# Mutating a minibinder against a Microbulbifer helix-turn-helix protein

The surface covered by the starting minibinder ran across helices and loops of the target, an HTH cro/C1-type domain-containing protein from Microbulbifer. It combined a lysine-flanked proline and phenylalanine patch with a loop of exposed backbone and an acidic stretch beyond it.

Target sequence: MTQKRNNSVLDEAVRVLGSSAELARAIVVSPAFVSQMRSGAKAIPPKLCKKIELATQRVVTRARLRPDVFGPLDDQVSIEIQQAN

Starting binder sequence: NLKKKKKKKNLLEDGEYDFEEEDAESMFEYTADRYKSKGVKFSEKRLEELFEKVRERLRKMDPSMSILEKEIDMRNYIRRLLRELAKEEAAAN

Structure prediction before any mutation:
């Protein structure tokens, strides 16, 4: 039975660092916590996204890890255009 | 008094995690850096004032909110604060 993978970006970080154990050590969490994040049982905390980005030397960025939190600014809906009146 | 003495530090053994100030700080700094890369120059004092508002919002968050709900609420709040400050700085410059 194949384990379901819910975080391919985090899997890339594991590959860059060499293993889940290396990742856990680099961001100072338990191996179980890494497993939970890889399976999707827990979201990657924003503070850890920064640590992962730095540990992978920006090969894996926080915007890729959590686009819902660190995604592009969407203030182009800017009200400056509406103020034409 | 006891409300000041509370939780443990990060490195959770049972993997339990809640949204905390370090997460908000990471989001705040990242968002400010995005505006700086667009050429906005922020006053450090103004940034400190905004982060105090972020801390206050975090303190007042409903503890029953899920972590995801807290993250999205804070993301939106931080983006609003920094967008408004960026507009002020651009107009003054």
């Amino acid at each position: 039975m194949t384990q379901k993978r819910n975080n391919s970006v985090l899997d890339e970080a594991v590959r860059v660092l060499g293993s889940s154990a290396e990742l856990a050590r680099a961001i100072v969490v338990s191996p179980a916590f890494v497993s939970q994040m890889r399976s999707g049982a827990k979201a990657i905390p924003p503070k850890l996204c920064k640590k992962i980005e730095l540990a992978t030397q920006r090969v894996v960025t926080r915007a890729r890890l959590r686009p819902d939190v660190f995604g592009p600014l969407d203030d182009q809906v800017s009200i400056e255009i509406q103020q034409a009146n | 008094n006891l409300k000041k003495k509370k939780k443990k530090k990060n490195l959770l053994e049972d993997g339990e995690y809640d949204f905390e100030e370090e997460d908000a700080e990471s989001m705040f700094e990242y968002t400010a850096d995005r505006y700086k890369s667009k050429g906005v120059k922020f006053s450090e004092k103004r940034l400190e004032e905004l982060f105090e508002k972020v801390r206050e919002r975090l303190r007042k968050m409903d503890p029953s909110m899920s972590i995801l709900e807290k993250e999205i609420d804070m993301r939106n709040y931080i983006r609003r604060l920094l967008r408004e400050l960026a507009k002020e700085e651009a107009a003054a410059n």

All structures and binding effects described here were predicted by computation, and none is an experimental result. Every mutation was made in the binder and compared with the parent, the best design up to that point.

Trial 1. E22D/K38L/R83M ranked better than the starting design and became the parent. Binder Lys38, in helix 2, had only grazed target Leu73, whereas leucine packed against target Ser78 and Gln82. Binder Asp22 added a salt bridge to target Lys47, as did its neighbor Asp23. In helix 4, Met83 kept the contact with target Asp75 and also reached Val77. Both nonpolar packing and charge pairing may have helped, but this trial could not separate them.

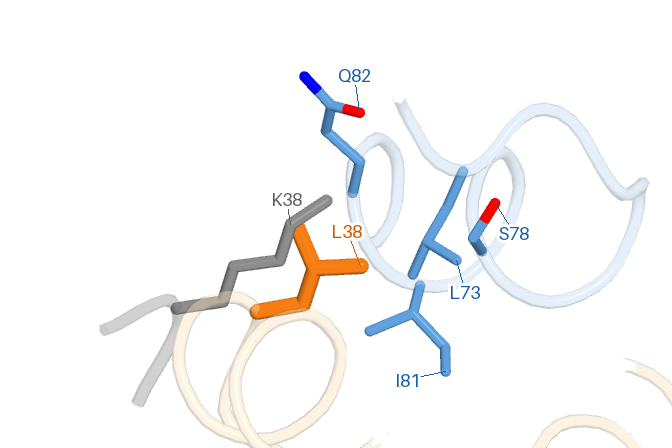
K38L beside target Leu73, Ser78, Ile81 and Gln82, with the old side chain gray, the new one orange and target residues blue. Throughout, dashed lines are the polar contacts of just the one model drawn; some don't hold up in repeat predictions, and the text doesn't count them.

Trial 2. K9V/Y17P/Y30D/R34Q was superior by the score and became the next parent. Binder Asp30 gave up the tyrosine's hydrogen bond to the backbone of target Phe70 but formed a salt bridge with target Arg62. Gln34 still lay against target Leu73 and now hydrogen-bonded to the backbone of Gly71 and Leu73, a natural role for an amide. In the binder's loop, Val9 met target Leu48, while Pro17 lost the tyrosine's packing on target Pro45 and Lys47. The new polar pairings plausibly outweighed the losses, though no mutation was tested alone.

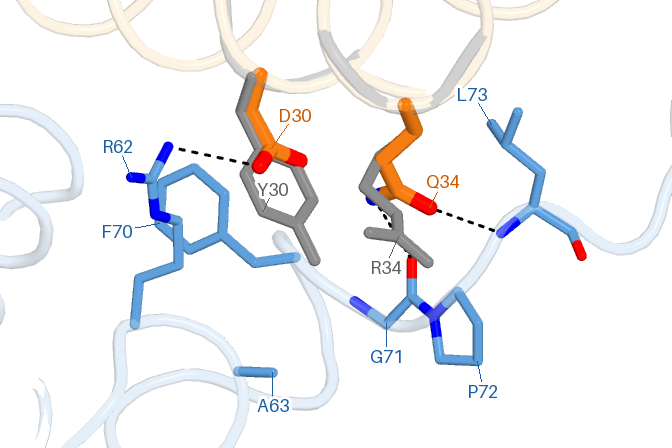
Y30D and R34Q near target Arg62, Phe70, Gly71 and Leu73.

Trial 3. M83R was predicted to be neutral, and the parent was kept. Arginine lay against target Asp75 and Val77 just as methionine had, without forming a salt bridge. Either long side chain apparently served, which suggested that the gain in trial 1 owed more to the other mutations.

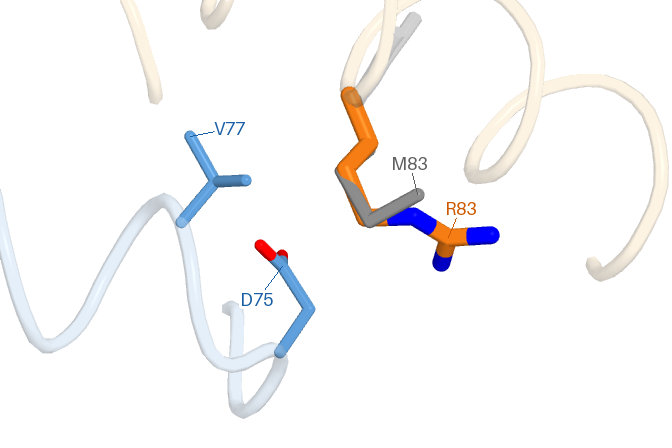
M83R next to target Asp75 and Val77.

Trial 4. R79H underperformed in silico and was discarded. From helix 4, binder Arg79 had donated hydrogen bonds to the backbone of target Gly71 and Pro72. The shorter histidine scarcely reached them, and binder Tyr35 also lost its hydrogen bond to target Asp75. Arginine's length and donor groups seemed well matched to the carbonyls of this loop.

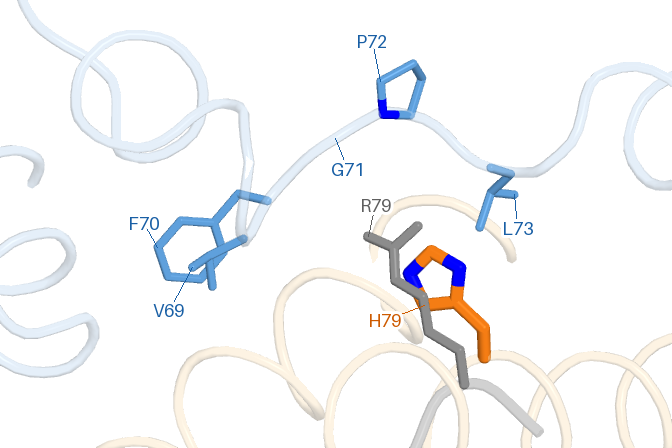
R79H beside the target segment from Val69 to Leu73.

Trial 5. R79I gave a poorer predicted binder and was also dropped. Isoleucine packed on target Leu73, but its side chain could not hydrogen-bond to the loop, and the bond from binder Tyr35 to target Asp75 again disappeared. Nonpolar contact appeared to be an inadequate substitute, even though binder Arg75 took up a bond to target Gly71.

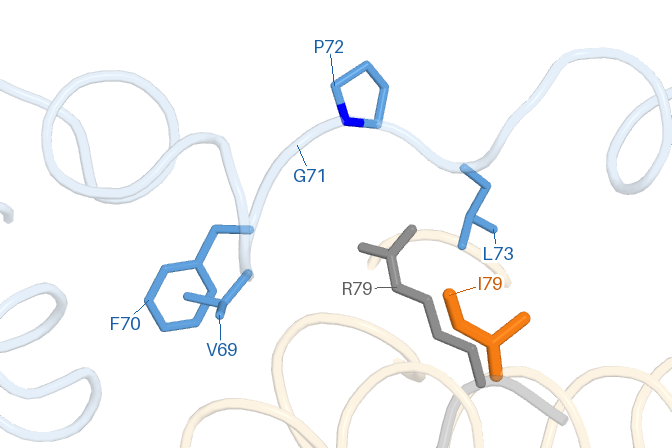
R79I with target Gly71, Pro72 and Leu73.

Trial 6. V9I/D23G/R75D ranked far worse and was rejected. The complex could not be placed reliably, so only the parent's contacts offered clues. Binder Asp23 had engaged both the charge and the backbone of target Lys47, and glycine removed that side chain while probably loosening helix 2. R75D put an acid where arginine had bonded to the backbone of target Asp68, inviting repulsion. Either change could have outweighed the conservative V9I.

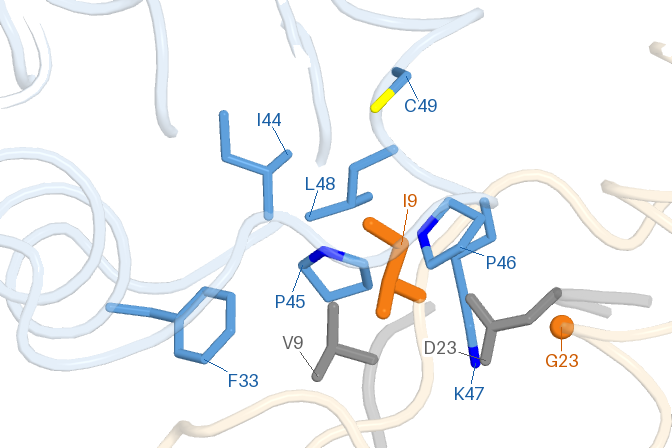
V9I and D23G, laid onto the parent's pose, near target Pro46, Lys47 and Leu48.

Trial 7. N10D/E20Q/L38I ranked level with the parent, which stayed in place. Binder Gln20 replaced a salt bridge to target Lys47 with a hydrogen bond, while Asp22 regained a salt bridge to that lysine and Asp10 brushed it. Ile38 packed on target Ser78, Ile81 and Gln82 but lacked the backbone bond from Leu38 to target Asn85. These exchanges seemed to balance.

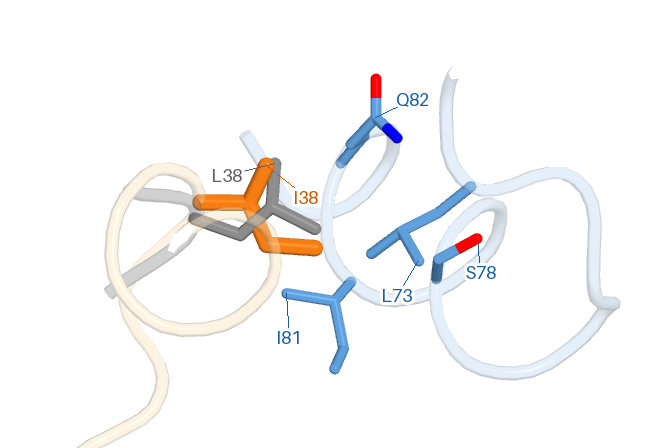
L38I among target Leu73, Ser78, Ile81 and Gln82.

Trial 8. V9F/D30K/Y35D/L38Y was predicted to be strongly deleterious and was abandoned. No dependable binding geometry emerged. Judging from the parent, D30K placed a positive charge opposite target Arg62, and Y35D replaced a ring that packed on target Leu73 and bonded to Asp75 with a potentially repulsive acid. The bulkier residues at binder positions 9 and 38 may have added crowding.

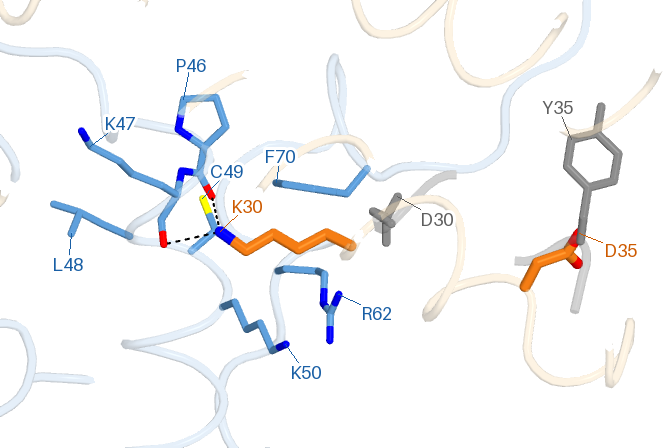
D30K and Y35D, with target Pro46, Lys50, Arg62 and Phe70.

Trial 9. K7A/K8R/S26G was indistinguishable by the score, so the parent remained. Binder Ser26, in helix 2, had hydrogen-bonded to the backbone of target Pro46, whereas glycine only skimmed target Phe70. Binder positions 7 and 8 lost their contacts with target Lys51. None of the lost interactions appeared essential.

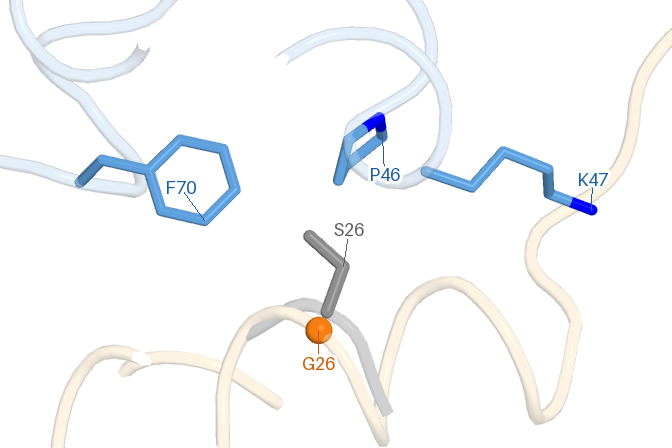
S26G opposite target Pro46, Lys47 and Phe70.

Trial 10. L68M made no difference to the ranking and was not kept. Neither side chain at this helix 4 position touched the target consistently, so a conservative swap had little to alter.

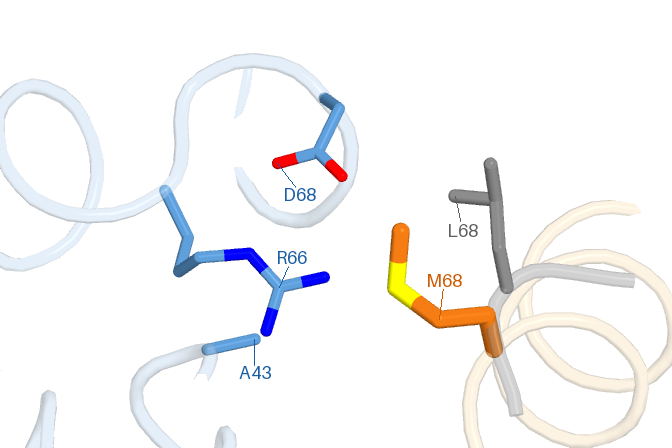
L68M with target Ala43, Arg66 and Asp68.

Trial 11. V9L/L11F/M27R/Q34Y was markedly inferior by the score and was discarded. Its position on the target was uncertain. In the parent, binder Met27 had rested on target Pro46 and Val69, a nonpolar surface ill suited to arginine's charge. A rigid tyrosine probably could not reproduce the bonds from binder Gln34 to the target loop. The larger loop residues, Leu9 and Phe11, could also have contributed.

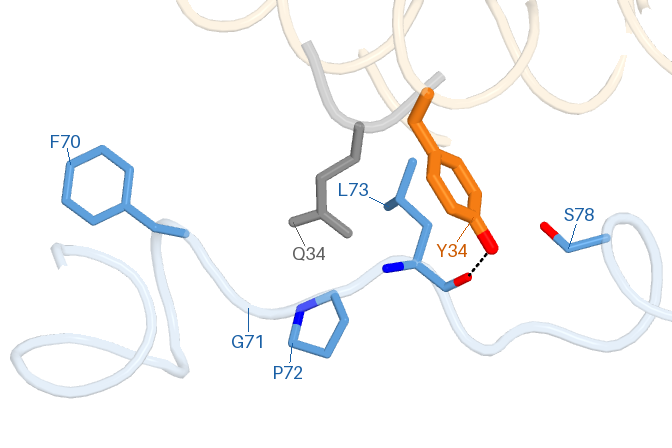
Q34Y beside target Phe70, Gly71, Pro72 and Leu73.

Trial 12. K7N/V9A/E20D/D30Y was a poorer predicted binder and was not adopted. The restored binder Tyr30 packed on target Arg62 and Phe70 but could not form the salt bridge, and binder Gln34 lost its bond to target Leu73. Ala9 no longer reached target Leu48, Asn7 lost contact with target Lys51, and Asp20 preserved the pairing with target Lys47. The result was consistent with a preference for aspartate at position 30, without isolating it.

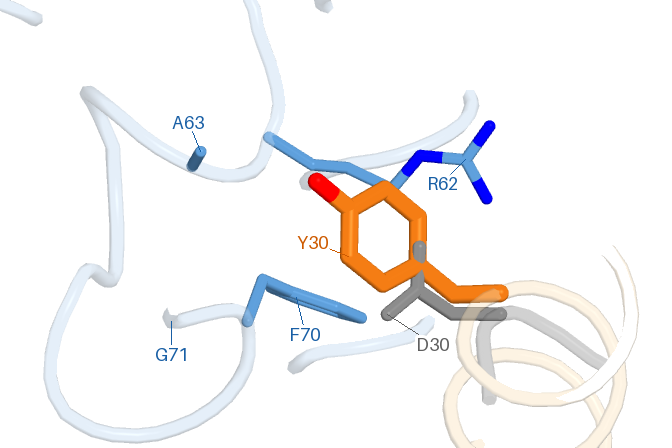
D30Y facing target Arg62, Ala63, Phe70 and Gly71.

Trial 13. L2N/E20S/R75V/M83R performed on a par with the parent in silico and did not replace it. Binder Ser20 hydrogen-bonded to target Lys47 in place of the salt bridge. Val75 lost the bond to target Asp68 but still packed on Val69, Arg83 matched methionine's contacts, and position 2 stayed clear of the target. Arginine was thus dispensable at binder position 75 in this combination, hinting that any harm from R75D arose from the aspartate itself.

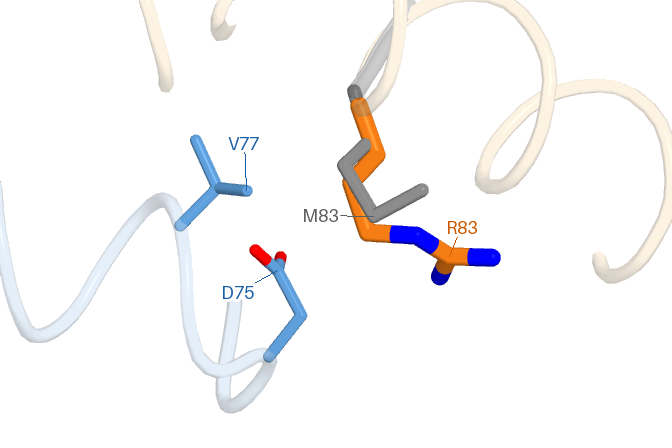
M83R against target Asp75 and Val77.

Trial 14. S26V was predicted to be beneficial and became the parent. Binder Ser26 had offered a hydrogen bond to the backbone of target Pro46, whereas valine packed against target Pro46, Lys47, Lys50 and Phe70. The rings and the aliphatic stems of the lysines made a natural seat for a small hydrophobic group. Filling it apparently outweighed the loss of both that bond and the salt bridge from binder Asp23 to target Lys47. This also fitted trial 9, where glycine left the space empty and no gain appeared.

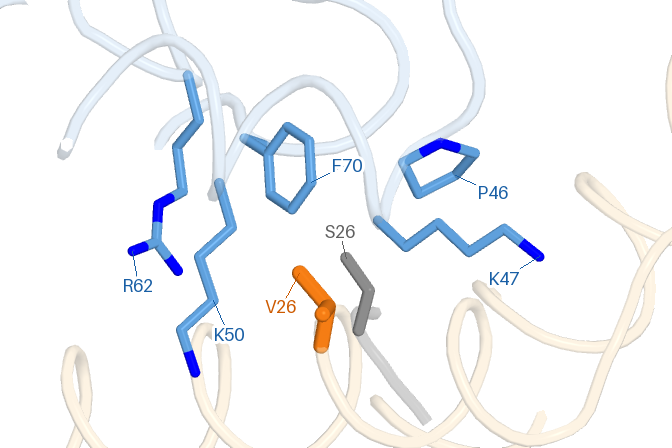
S26V amid target Pro46, Lys47, Lys50, Arg62 and Phe70.

Trial 15. R79E ranked worse and was rejected. Glutamate could not donate hydrogen bonds to the carbonyls of target Gly71 and Pro72, and it made no lasting contact. The binder shifted, and its Tyr35 lost hold of target Asp75 and Ser78. As with histidine and isoleucine, removing the arginine seemed to unsettle neighboring interactions too.

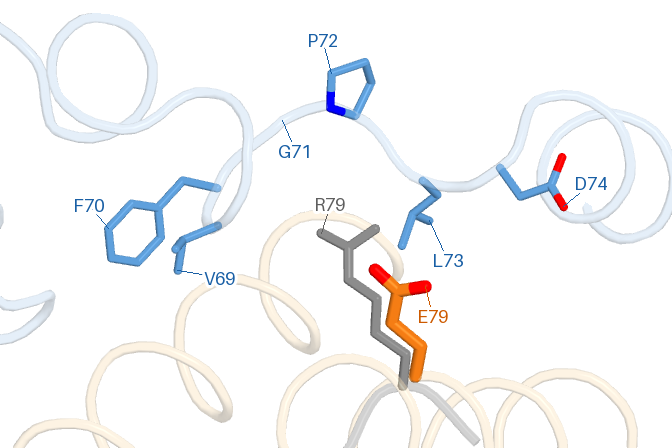
R79E near the target segment from Val69 to Asp74.

Trial 16. K8M/G15L/D23H/V40A underperformed in silico, leaving the parent unchanged. Binder His23 still packed on target Pro46 and Lys47 but lost the aspartate's hydrogen bond to the Lys47 backbone. Binder Glu20 also lost its salt bridge to that lysine, although Asp22 gained one. Because positions 8, 15 and 40 had only marginal contacts, D23H was the likeliest cause, though an unproven one.

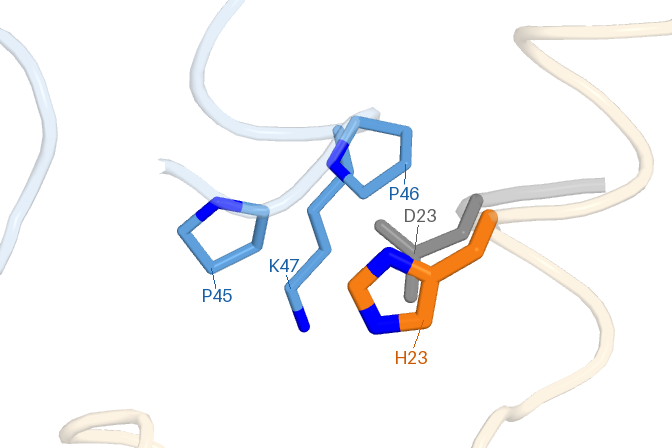
D23H beside target Pro45, Pro46 and Lys47.

Trial 17. K8E/P17W/R79A/M83F was inferior by the score and was set aside. Binder Trp17 extended the proline's contact with target Phe33 to Pro45 and Pro46, and Phe83 exchanged target Asp75 for Glu80 while keeping Val77. Glu8 and Ala79 made no stable contact. The binder moved, and its Tyr35 again lost the bond to target Asp75. This resembled the single mutations at position 79, suggesting that added aromatic packing did not compensate for the missing arginine.

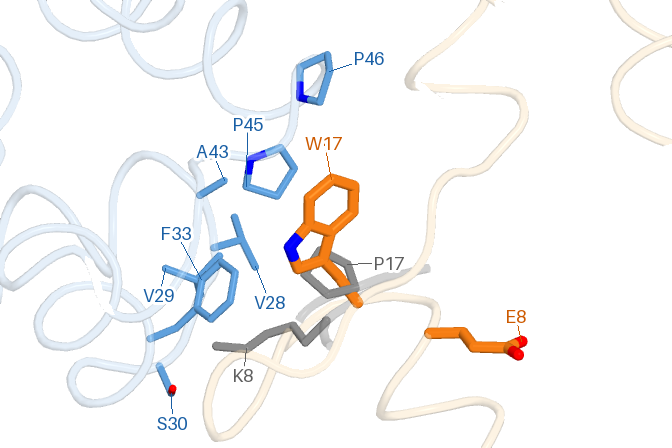
P17W and K8E near target Val28, Phe33, Pro45 and Pro46.

Trial 18. K8R was predicted to be neutral and was not carried forward. The binder's loop lysine had only brushed target Val28, and arginine made no consistent contact, so the position appeared peripheral.

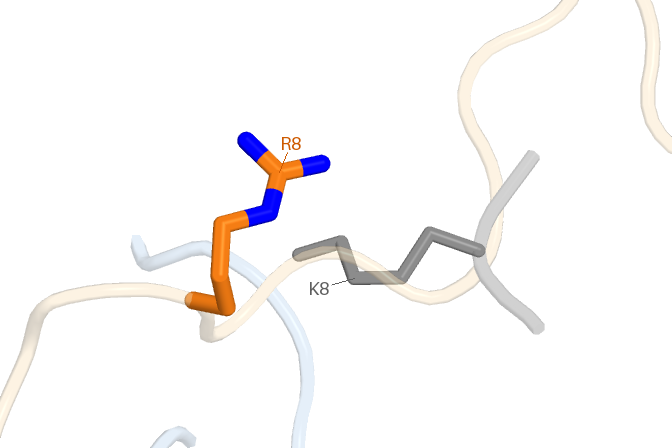
K8R, with the parent laid onto the new pose and no target residue near enough to be drawn.

Trial 19. V26Q/D30W/R75L/R79V ranked much worse and was discarded. No trustworthy arrangement of the complex was found. Relative to the parent, it put a polar amide in the seat of binder Val26, removed the charge paired with target Arg62, and eliminated the arginines that bonded to the target backbone between Asp68 and Pro72. The combined loss probably explained the large drop.

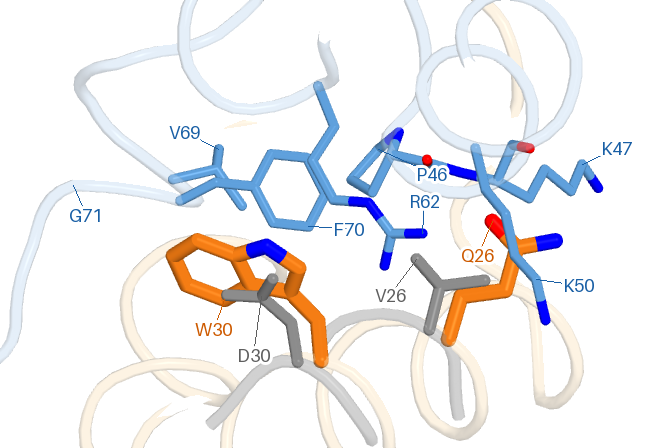
V26Q and D30W, laid onto the parent's pose, near target Pro46, Lys50, Arg62 and Phe70.

The best design overall came from trial 14 and was a far better predicted binder than the start, with a confidently modelled interface. It carried K9V/Y17P/E22D/S26V/Y30D/R34Q/K38L/R83M, accumulated in trials 1, 2 and 14.

Final binder sequence: NLKKKKKKVNLLEDGEPDFEEDDAEVMFEDTADQYKSLGVKFSEKRLEELFEKVRERLRKMDPSMSILEKEIDMRNYIRRLLMELAKEEAAAN

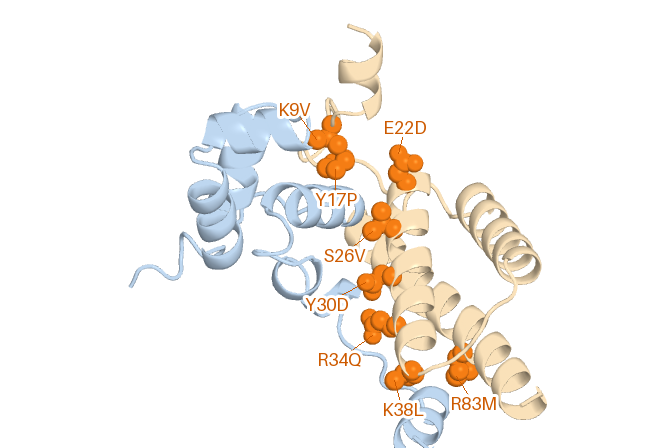
The whole final complex, with the target pale blue, the binder pale orange and side chains that differ from the start shown as orange spheres.

The predictions favored a binder that filled the target's nonpolar patch, paired with the basic residues around it and hydrogen-bonded to the adjacent loop. Single mutations gave the firmest evidence: a small hydrophobic valine at binder position 26, against target Pro46 and Phe70, and arginine at position 79, reaching the backbone of target Gly71 and Pro72.

Combined mutations gave less certain support to binder Asp23 at target Lys47, Asp30 at Arg62, Met27 on Pro46 and Val69, Gln34 along the loop backbone, Tyr35 at Leu73 and Asp75, and leucine or isoleucine at position 38 against Ser78 and Gln82. Binder Glu29 and Glu71 paired with target Lys50 and Arg66 in both the starting and final designs but were never varied. Binder positions 8, 20, 68 and 83 tolerated some substitution, and position 75 accepted valine.

The predictions argued most clearly against replacing binder Arg79. More tentatively, they disfavored removing binder Asp23, placing charged or polar groups on the nonpolar patch, and setting like charges opposite target Arg62, Asp68 or Asp75.